Q: A tyrosine on one helix of the target, a Crp/Fnr family transcriptional regulator, has three side chains of a 64-residue minibinder gathered around it.

The target sequence is: MEQSNYLKRIKDYVTPSFGLNSYLNYILQDRHFKKKETIDVSDPYFTTLLFIRTGTLRLYTVQDEEETTILFRQSNQFMLPLYMLSSYIGKEIYVEFLEDSTLTGYRDKHTNNLYKLFPEYRELISQLYQHLLAELIMHATALARLSASARFNHLMQIWPGLFNLCDLKPIANYLGIHPKVLSRLRSQALKK

The starting binder is: DDWFEKKKNKLQKKVDKYFKKVRAEAADLDDDDADEAIDKLEKFADKVVDLHDKIQRELHKKYS

How do they fit together?

A: Every structure and binding effect here is computed, not measured. The binder's two helices cover a largely hydrophobic surface running from that tyrosine, Tyr129, to the target's Arg145. Substitutions are always in the binder, and the partners they touch belong to the target. Each mutant is compared with the parent sequence, the best design so far.

Q: Leu11 touches Leu133, Glu36 lies near Glu66, and Leu59 touches Tyr115. Would L11R, E36D and L59F strengthen the grip?

A: No, the predicted grip is much weaker. Phe59 keeps Tyr115, Asp36 has no steady partner, and Arg11 only grazes Gln130. Losing hydrophobic cover on Leu133 may contribute.

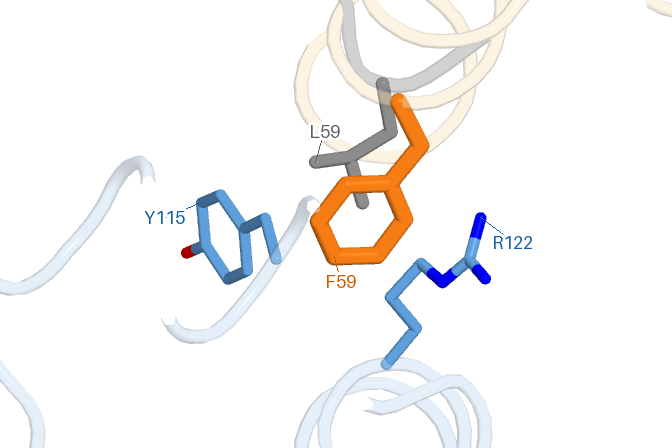
L59F is shown with target Tyr115 and Arg122, with the old side chain gray, the new orange and target residues blue. These views use one predicted model apiece and draw its polar contacts as dashes; the text follows the consensus of the predictions, so the two can differ.

Q: Glu25 forms a salt bridge with Arg145, Glu58 grazes Met84, and Leu59 touches Tyr115. Do E25A, E58M and L59V reduce the hold?

A: Yes, the modelled hold is reduced. The binder sits differently, with Val59 against Leu143 and Gly176 and the other two unengaged, which obscures the cause.

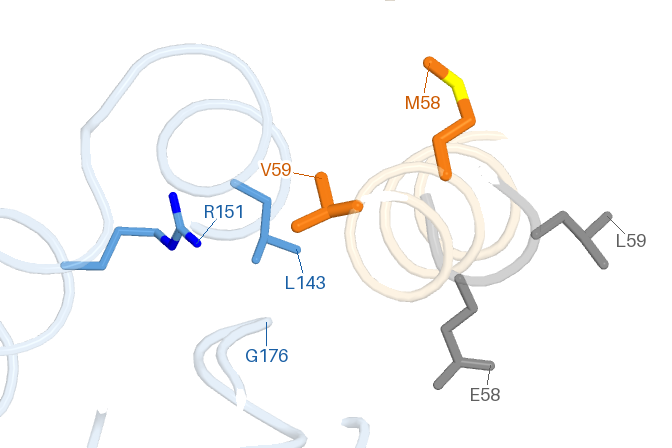
L59V and E58M are shown with target Leu143, Arg151 and Gly176, the old binder overlaid on the new pose.

Q: Leu11 touches Leu133, Asp28 has no partner, and His52 hydrogen-bonds to Ser126 beside Tyr129. Do L11Q, D28K and H52Q leave affinity intact?

A: No, predicted affinity drops. Gln11 shifts to Gln130 and Gln52 to Leu133, while Lys28 stays free. Removing the ring against Tyr129 may matter.

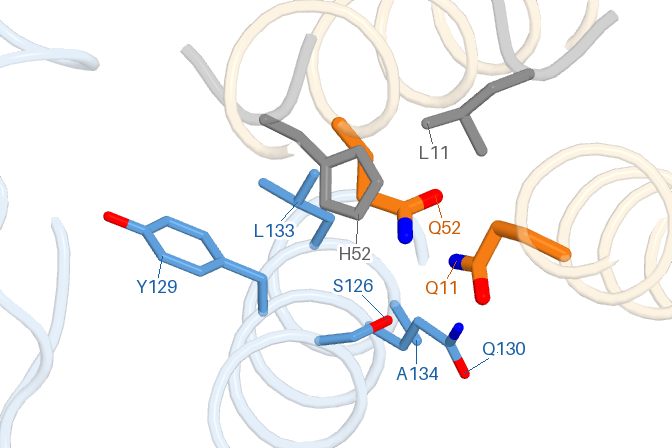
H52Q and L11Q are shown with target Ser126, Tyr129, Gln130 and Leu133.

Q: Val22 touches Ala140 and Thr141, Glu25 pairs with Arg145, and Val49 meets Leu133. What affinity change is expected for V22T, E25K and V49F?

A: A predicted decrease. Thr22 keeps only Ala140, Lys25 moves to Ala144, and Phe49 stays on Leu133. A hydroxyl in a nonpolar patch and a positive charge near Arg145 are both plausible costs.

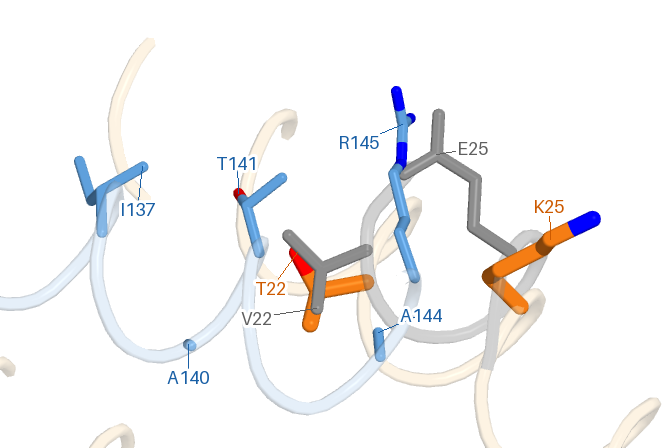
V22T and E25K are shown with target Ala140, Thr141, Ala144 and Arg145.

Q: Ile38 fits against Ala140, Leu143 and Ala144, and Tyr63 hydrogen-bonds to Asn112. Are I38V and Y63D likely to hurt?

A: Yes, the computed interaction suffers badly. Val38 reaches only Leu143, and Asp63 pairs with Arg122. That salt bridge apparently cannot repay the lost packing.

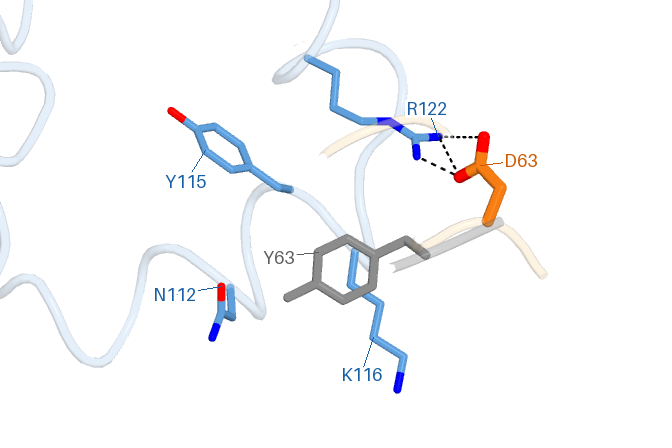
Y63D is shown with target Asn112, Tyr115, Lys116 and Arg122.

Q: Leu11 touches Leu133, Glu25 pairs with Arg145, and Asp50 grazes Tyr88. What do L11M, E25P and D50F do?

A: They greatly impair predicted binding, leaving no reliable placement from which to read contacts. Proline lacks a backbone amide hydrogen and may disrupt the binder's first helix.

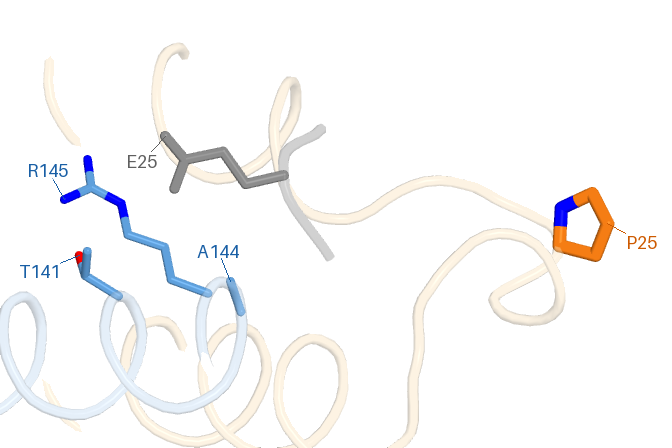
E25P is overlaid on the parent's pose beside target Thr141, Ala144 and Arg145.

Q: Glu25 pairs with Arg145, Ala45 grazes Leu133 and Leu136, and Glu58 brushes Met84. Would E25M, A45T and E58M strengthen the grip?

A: No, the modelled grip weakens sharply. Met25 lies against Thr141 and Arg145, Thr45 meets Leu133, and Met58 is unengaged. The binder's Leu51 loses Leu85, so extra bulk at position 45 may nudge the helix.

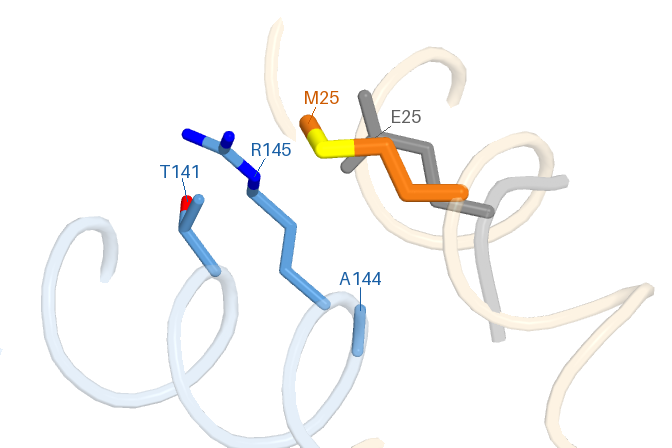
E25M is shown with target Thr141, Ala144 and Arg145.

Q: Asp33 skims the Gly176 to His178 loop, Lys40 hydrogen-bonds to Thr68, and His52 to Ser126. Do D33H, K40N and H52F reduce the hold?

A: No, the predicted hold becomes firmer, and this becomes the parent sequence. His33 settles against that loop, Asn40 keeps the Thr68 bond, and Phe52 rests on Ser126 and Tyr129 without a hydrogen bond. The binder's Asp1, Trp3 and Phe4 also engage Arg122 or Glu123. Better packing is the likely reason, though no single substitution can be credited.

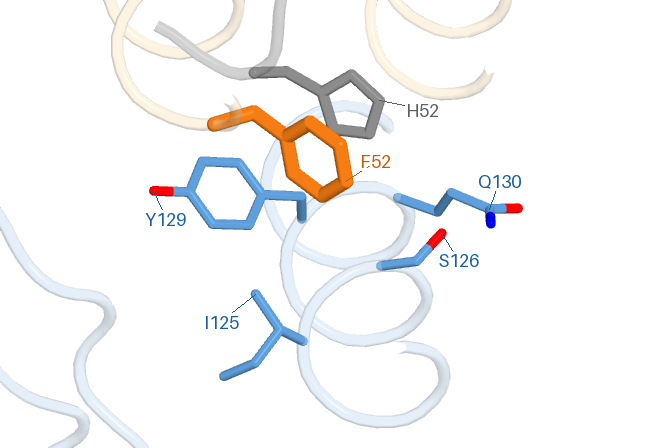
H52F is shown with target Ile125, Ser126, Tyr129 and Gln130.

Q: Now Ala37 and Ile38 touch Leu143, and Tyr63 hydrogen-bonds to Asp108. Do A37V, I38T and Y63F leave affinity intact?

A: No, computed affinity drops steeply and the binder repositions. Val37 grazes Ala144 and Arg145, Thr38 hydrogen-bonds to Arg145, and Phe63 meets Thr111, Asn112 and Tyr115. Both replacements of Ile38 shrink it, suggesting that its nonpolar bulk matters.

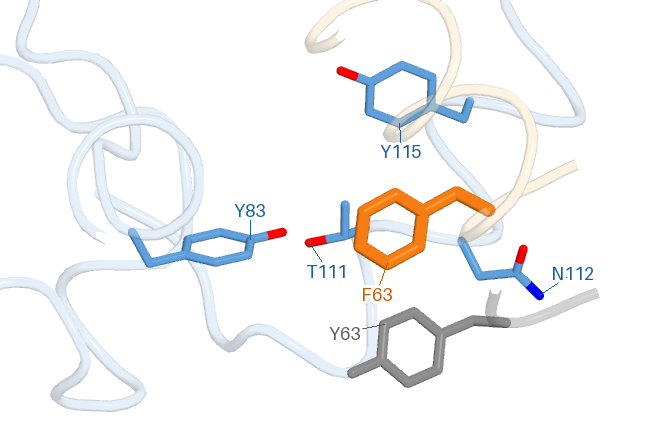
Y63F is shown with target Thr111, Asn112 and Tyr115, the old binder overlaid on the new pose.

Q: Asn40 bonds to Thr68, Ala45 grazes Leu133 and Leu136, and Phe44 sits among the target's Leu59, Ile70, Leu85, Ile89 and Leu136. What change is expected for N40A, F44M and A45E?

A: A large predicted decrease, with no dependable binding geometry. Taking the ring from that pocket and putting a charge beside leucines could each be costly.

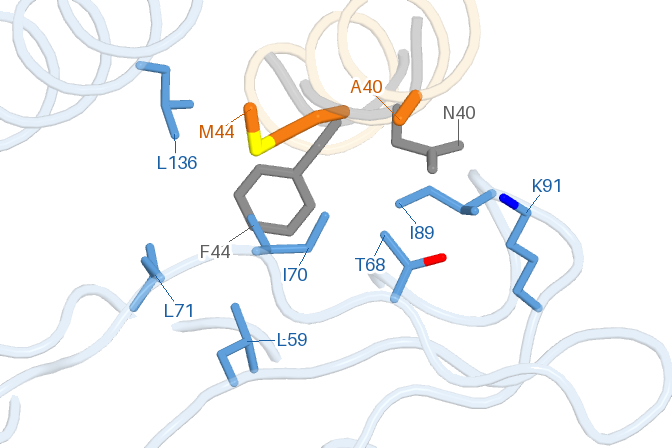
F44M and N40A are overlaid on the parent's pose near target Thr68, Ile70, Ile89 and Leu136.

Q: Glu58 touches Met84, and the binder's Leu59 touches Asp108 and Thr111. Are E58D and L59D likely to hurt?

A: No, the modelled interaction stays about the same, and the parent sequence is kept. Asp58 only brushes Asn112 and Asp59 has no steady partner, so the old contacts seem dispensable.

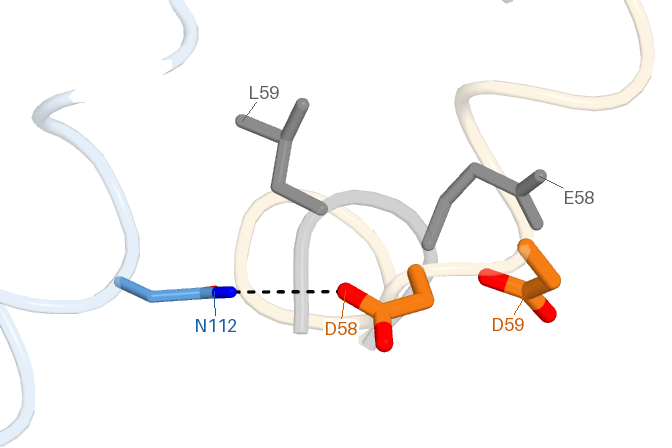
L59D and E58D are shown with target Asn112, the old binder overlaid on the new pose.

Q: Ala26 grazes Ala144, Phe44 fills its pocket, and Lys47 lies along Tyr88 and Ile89. Explain what A26M, F44M and K47F do.

A: They severely impair predicted binding, and the binder's position becomes uncertain. Both mutants carrying F44M behave this way, hinting that flexible methionine cannot replace the ring, though neither isolates it.

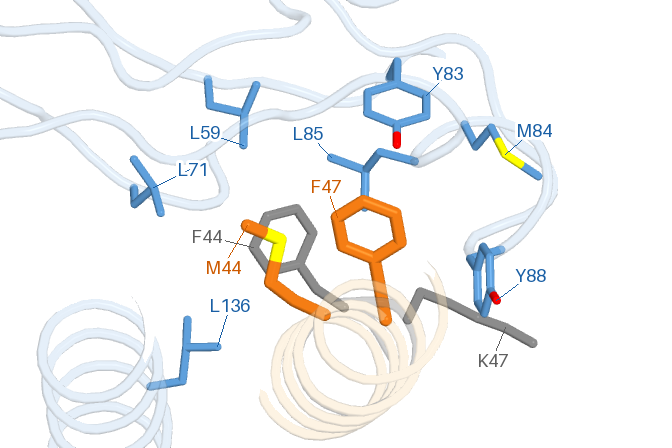
F44M and K47F are shown with target Leu59, Leu85, Tyr88 and Leu136.

Q: Val22 touches Ala140 and Thr141, and Glu25 pairs with Arg145. Would V22A and E25I strengthen the grip?

A: No, the computed grip is far weaker. Ile25 lies against Ala144 and Arg145, Ala22 loses Thr141, and the binder's Asp1 and Trp3 let go of Arg122. Alanine may be too small at position 22.

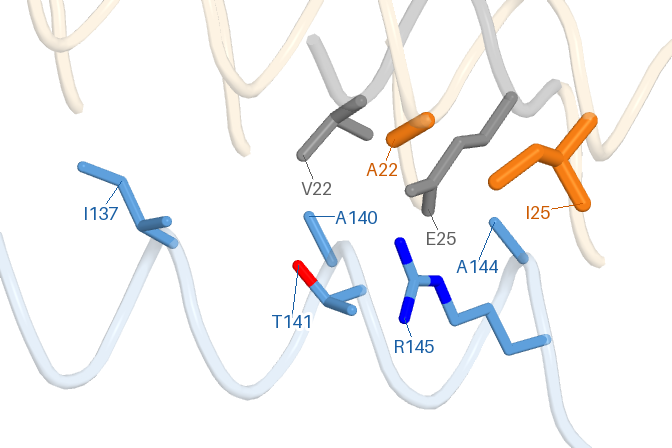
V22A and E25I are shown with target Ala140, Thr141, Ala144 and Arg145.

Q: With Glu25 on Arg145, Ala45 near Leu133 and Leu136, and Lys47 on Tyr88 and Ile89, do E25D, A45L and K47L reduce the hold?

A: Yes, the predicted hold is greatly reduced. Asp25 keeps the salt bridge, Leu47 loses Tyr88, and Leu45 presses on Leu133, Leu136 and Ile137. The binder's Phe19 loses Ile137, again suggesting crowding at position 45.

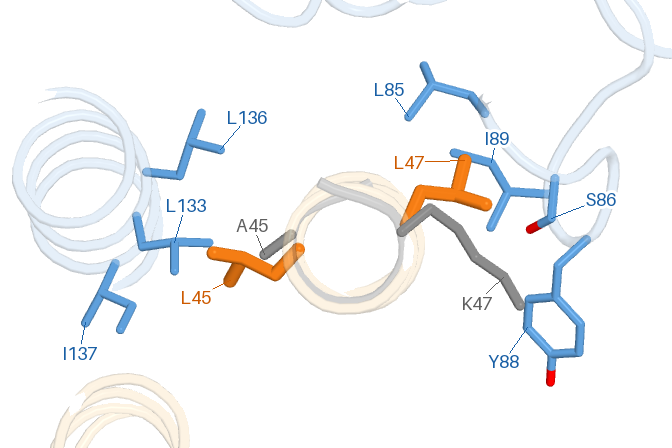
K47L and A45L are shown with target Tyr88, Ile89, Leu133, Leu136 and Ile137.

Q: Val15 touches Leu133, and Asn40 bonds to Thr68. Do V15G and N40Q leave affinity intact?

A: No, modelled affinity falls a long way. Gln40 keeps the bond, but Gly15 hardly reaches Leu133 and Ile137. Glycine removes packing and tends to loosen helices, making it the likelier cause.

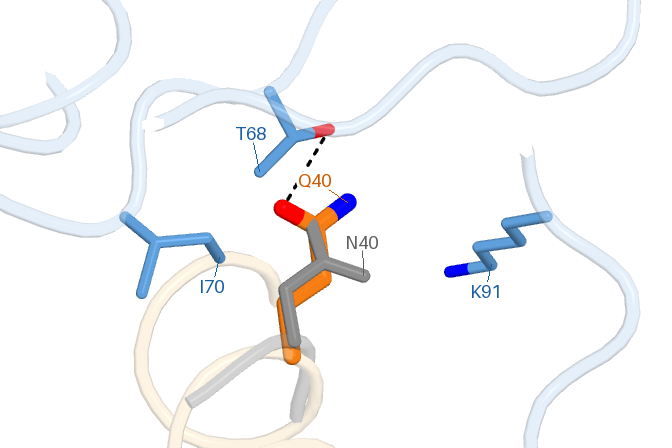
N40Q is shown with target Thr68, Ile70 and Lys91.

Q: Phe19 touches Ile137 and Ala140, Leu51 nestles among Leu82, Met84, Leu85 and Tyr88, and Glu58 meets Met84. What change is expected for F19L, L51Y and E58Q?

A: A large predicted decrease, without a trustworthy placement. Tyrosine may be too big and polar at position 51, and leucine may underfill position 19.

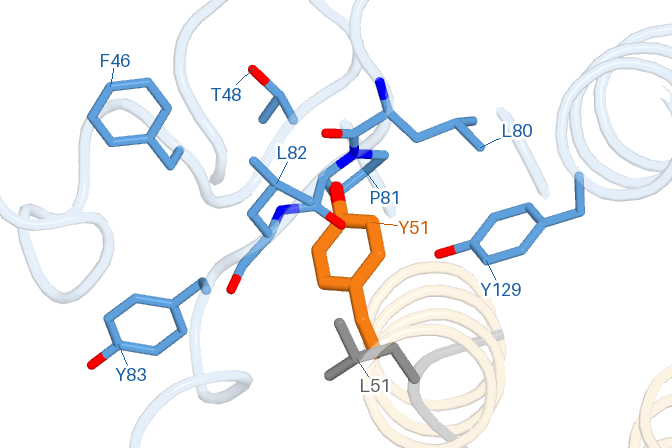
L51Y is overlaid on the parent's pose near target Pro81, Leu82, Tyr83 and Tyr129.

Q: Glu25 pairs with Arg145, while Lys43 has no steady partner. Are E25I and K43E likely to hurt?

A: No, they are predicted to help, and both enter the parent sequence. Ile25 rests on Ala144 and Arg145, and Glu43 forms a salt bridge with Lys91, plausibly improving the charge match. Since Ile25 is tolerated here, V22A looks more responsible for the earlier loss, although Glu43 could be compensating.

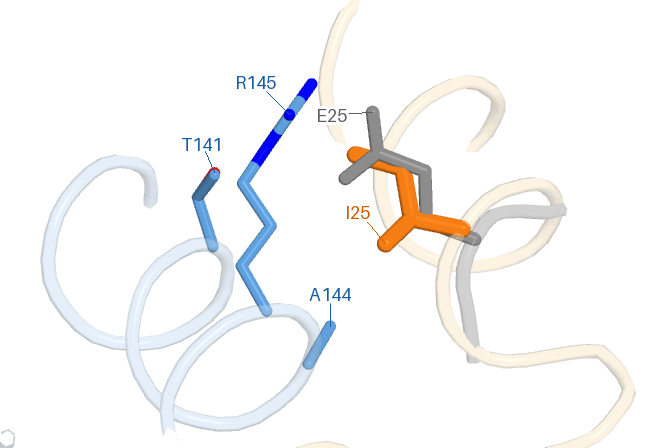
E25I is shown with target Thr141, Ala144 and Arg145.

Q: Phe52 touches Ser126 and Tyr129, and Glu58 touches Met84. What do F52M and E58K do?

A: They strongly impair computed binding. Met52 keeps only Tyr129, and Lys58 is unengaged. As with glutamine earlier, the missing ring at position 52 is a plausible cause.

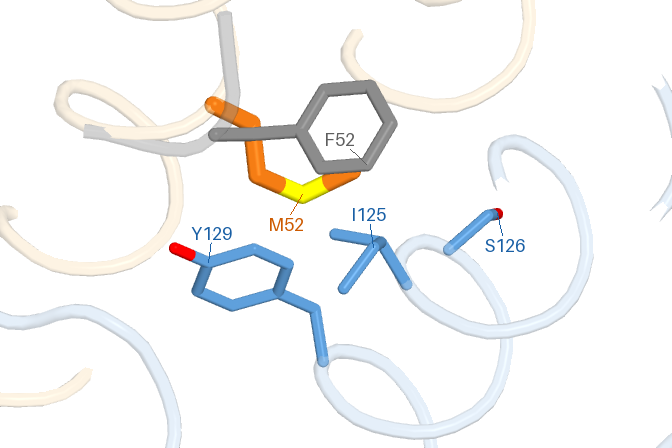
F52M is shown with target Ile125, Ser126 and Tyr129.

Q: Which design comes out best?

A: The one carrying E25I, D33H, K40N, K43E and H52F, which has a confidently modelled interface and is predicted to bind better than the start.

Its sequence is: DDWFEKKKNKLQKKVDKYFKKVRAIAADLDDDHADEAIDNLEEFADKVVDLFDKIQRELHKKYS

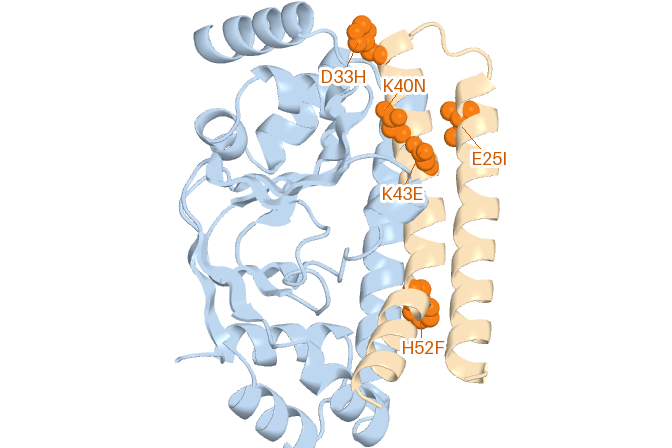
The final complex shows the target pale blue, the binder pale orange, and side chains changed from the start as orange spheres.

Q: What does this target want from a binder?

A: The predictions favor a continuous hydrophobic face, though grouped substitutions make each assignment an inference. On the binder, that means aromatic Phe44 in the aliphatic pocket, Phe52 against the target's Tyr129, and closely fitting Ile38 and Leu51, supported by Leu11, Val15, Phe19 and Val22.

Around the rim, they favor His33 on the target's Gly176 loop, Asn40 bonding to Thr68, and Glu43 facing Lys91, with room for nonpolar Ile25 beside Arg145. They disfavor shrinking the core side chains, enlarging the binder's Ala45 or Leu51, adding polarity to the hydrophobic face, and placing proline or glycine in the first helix.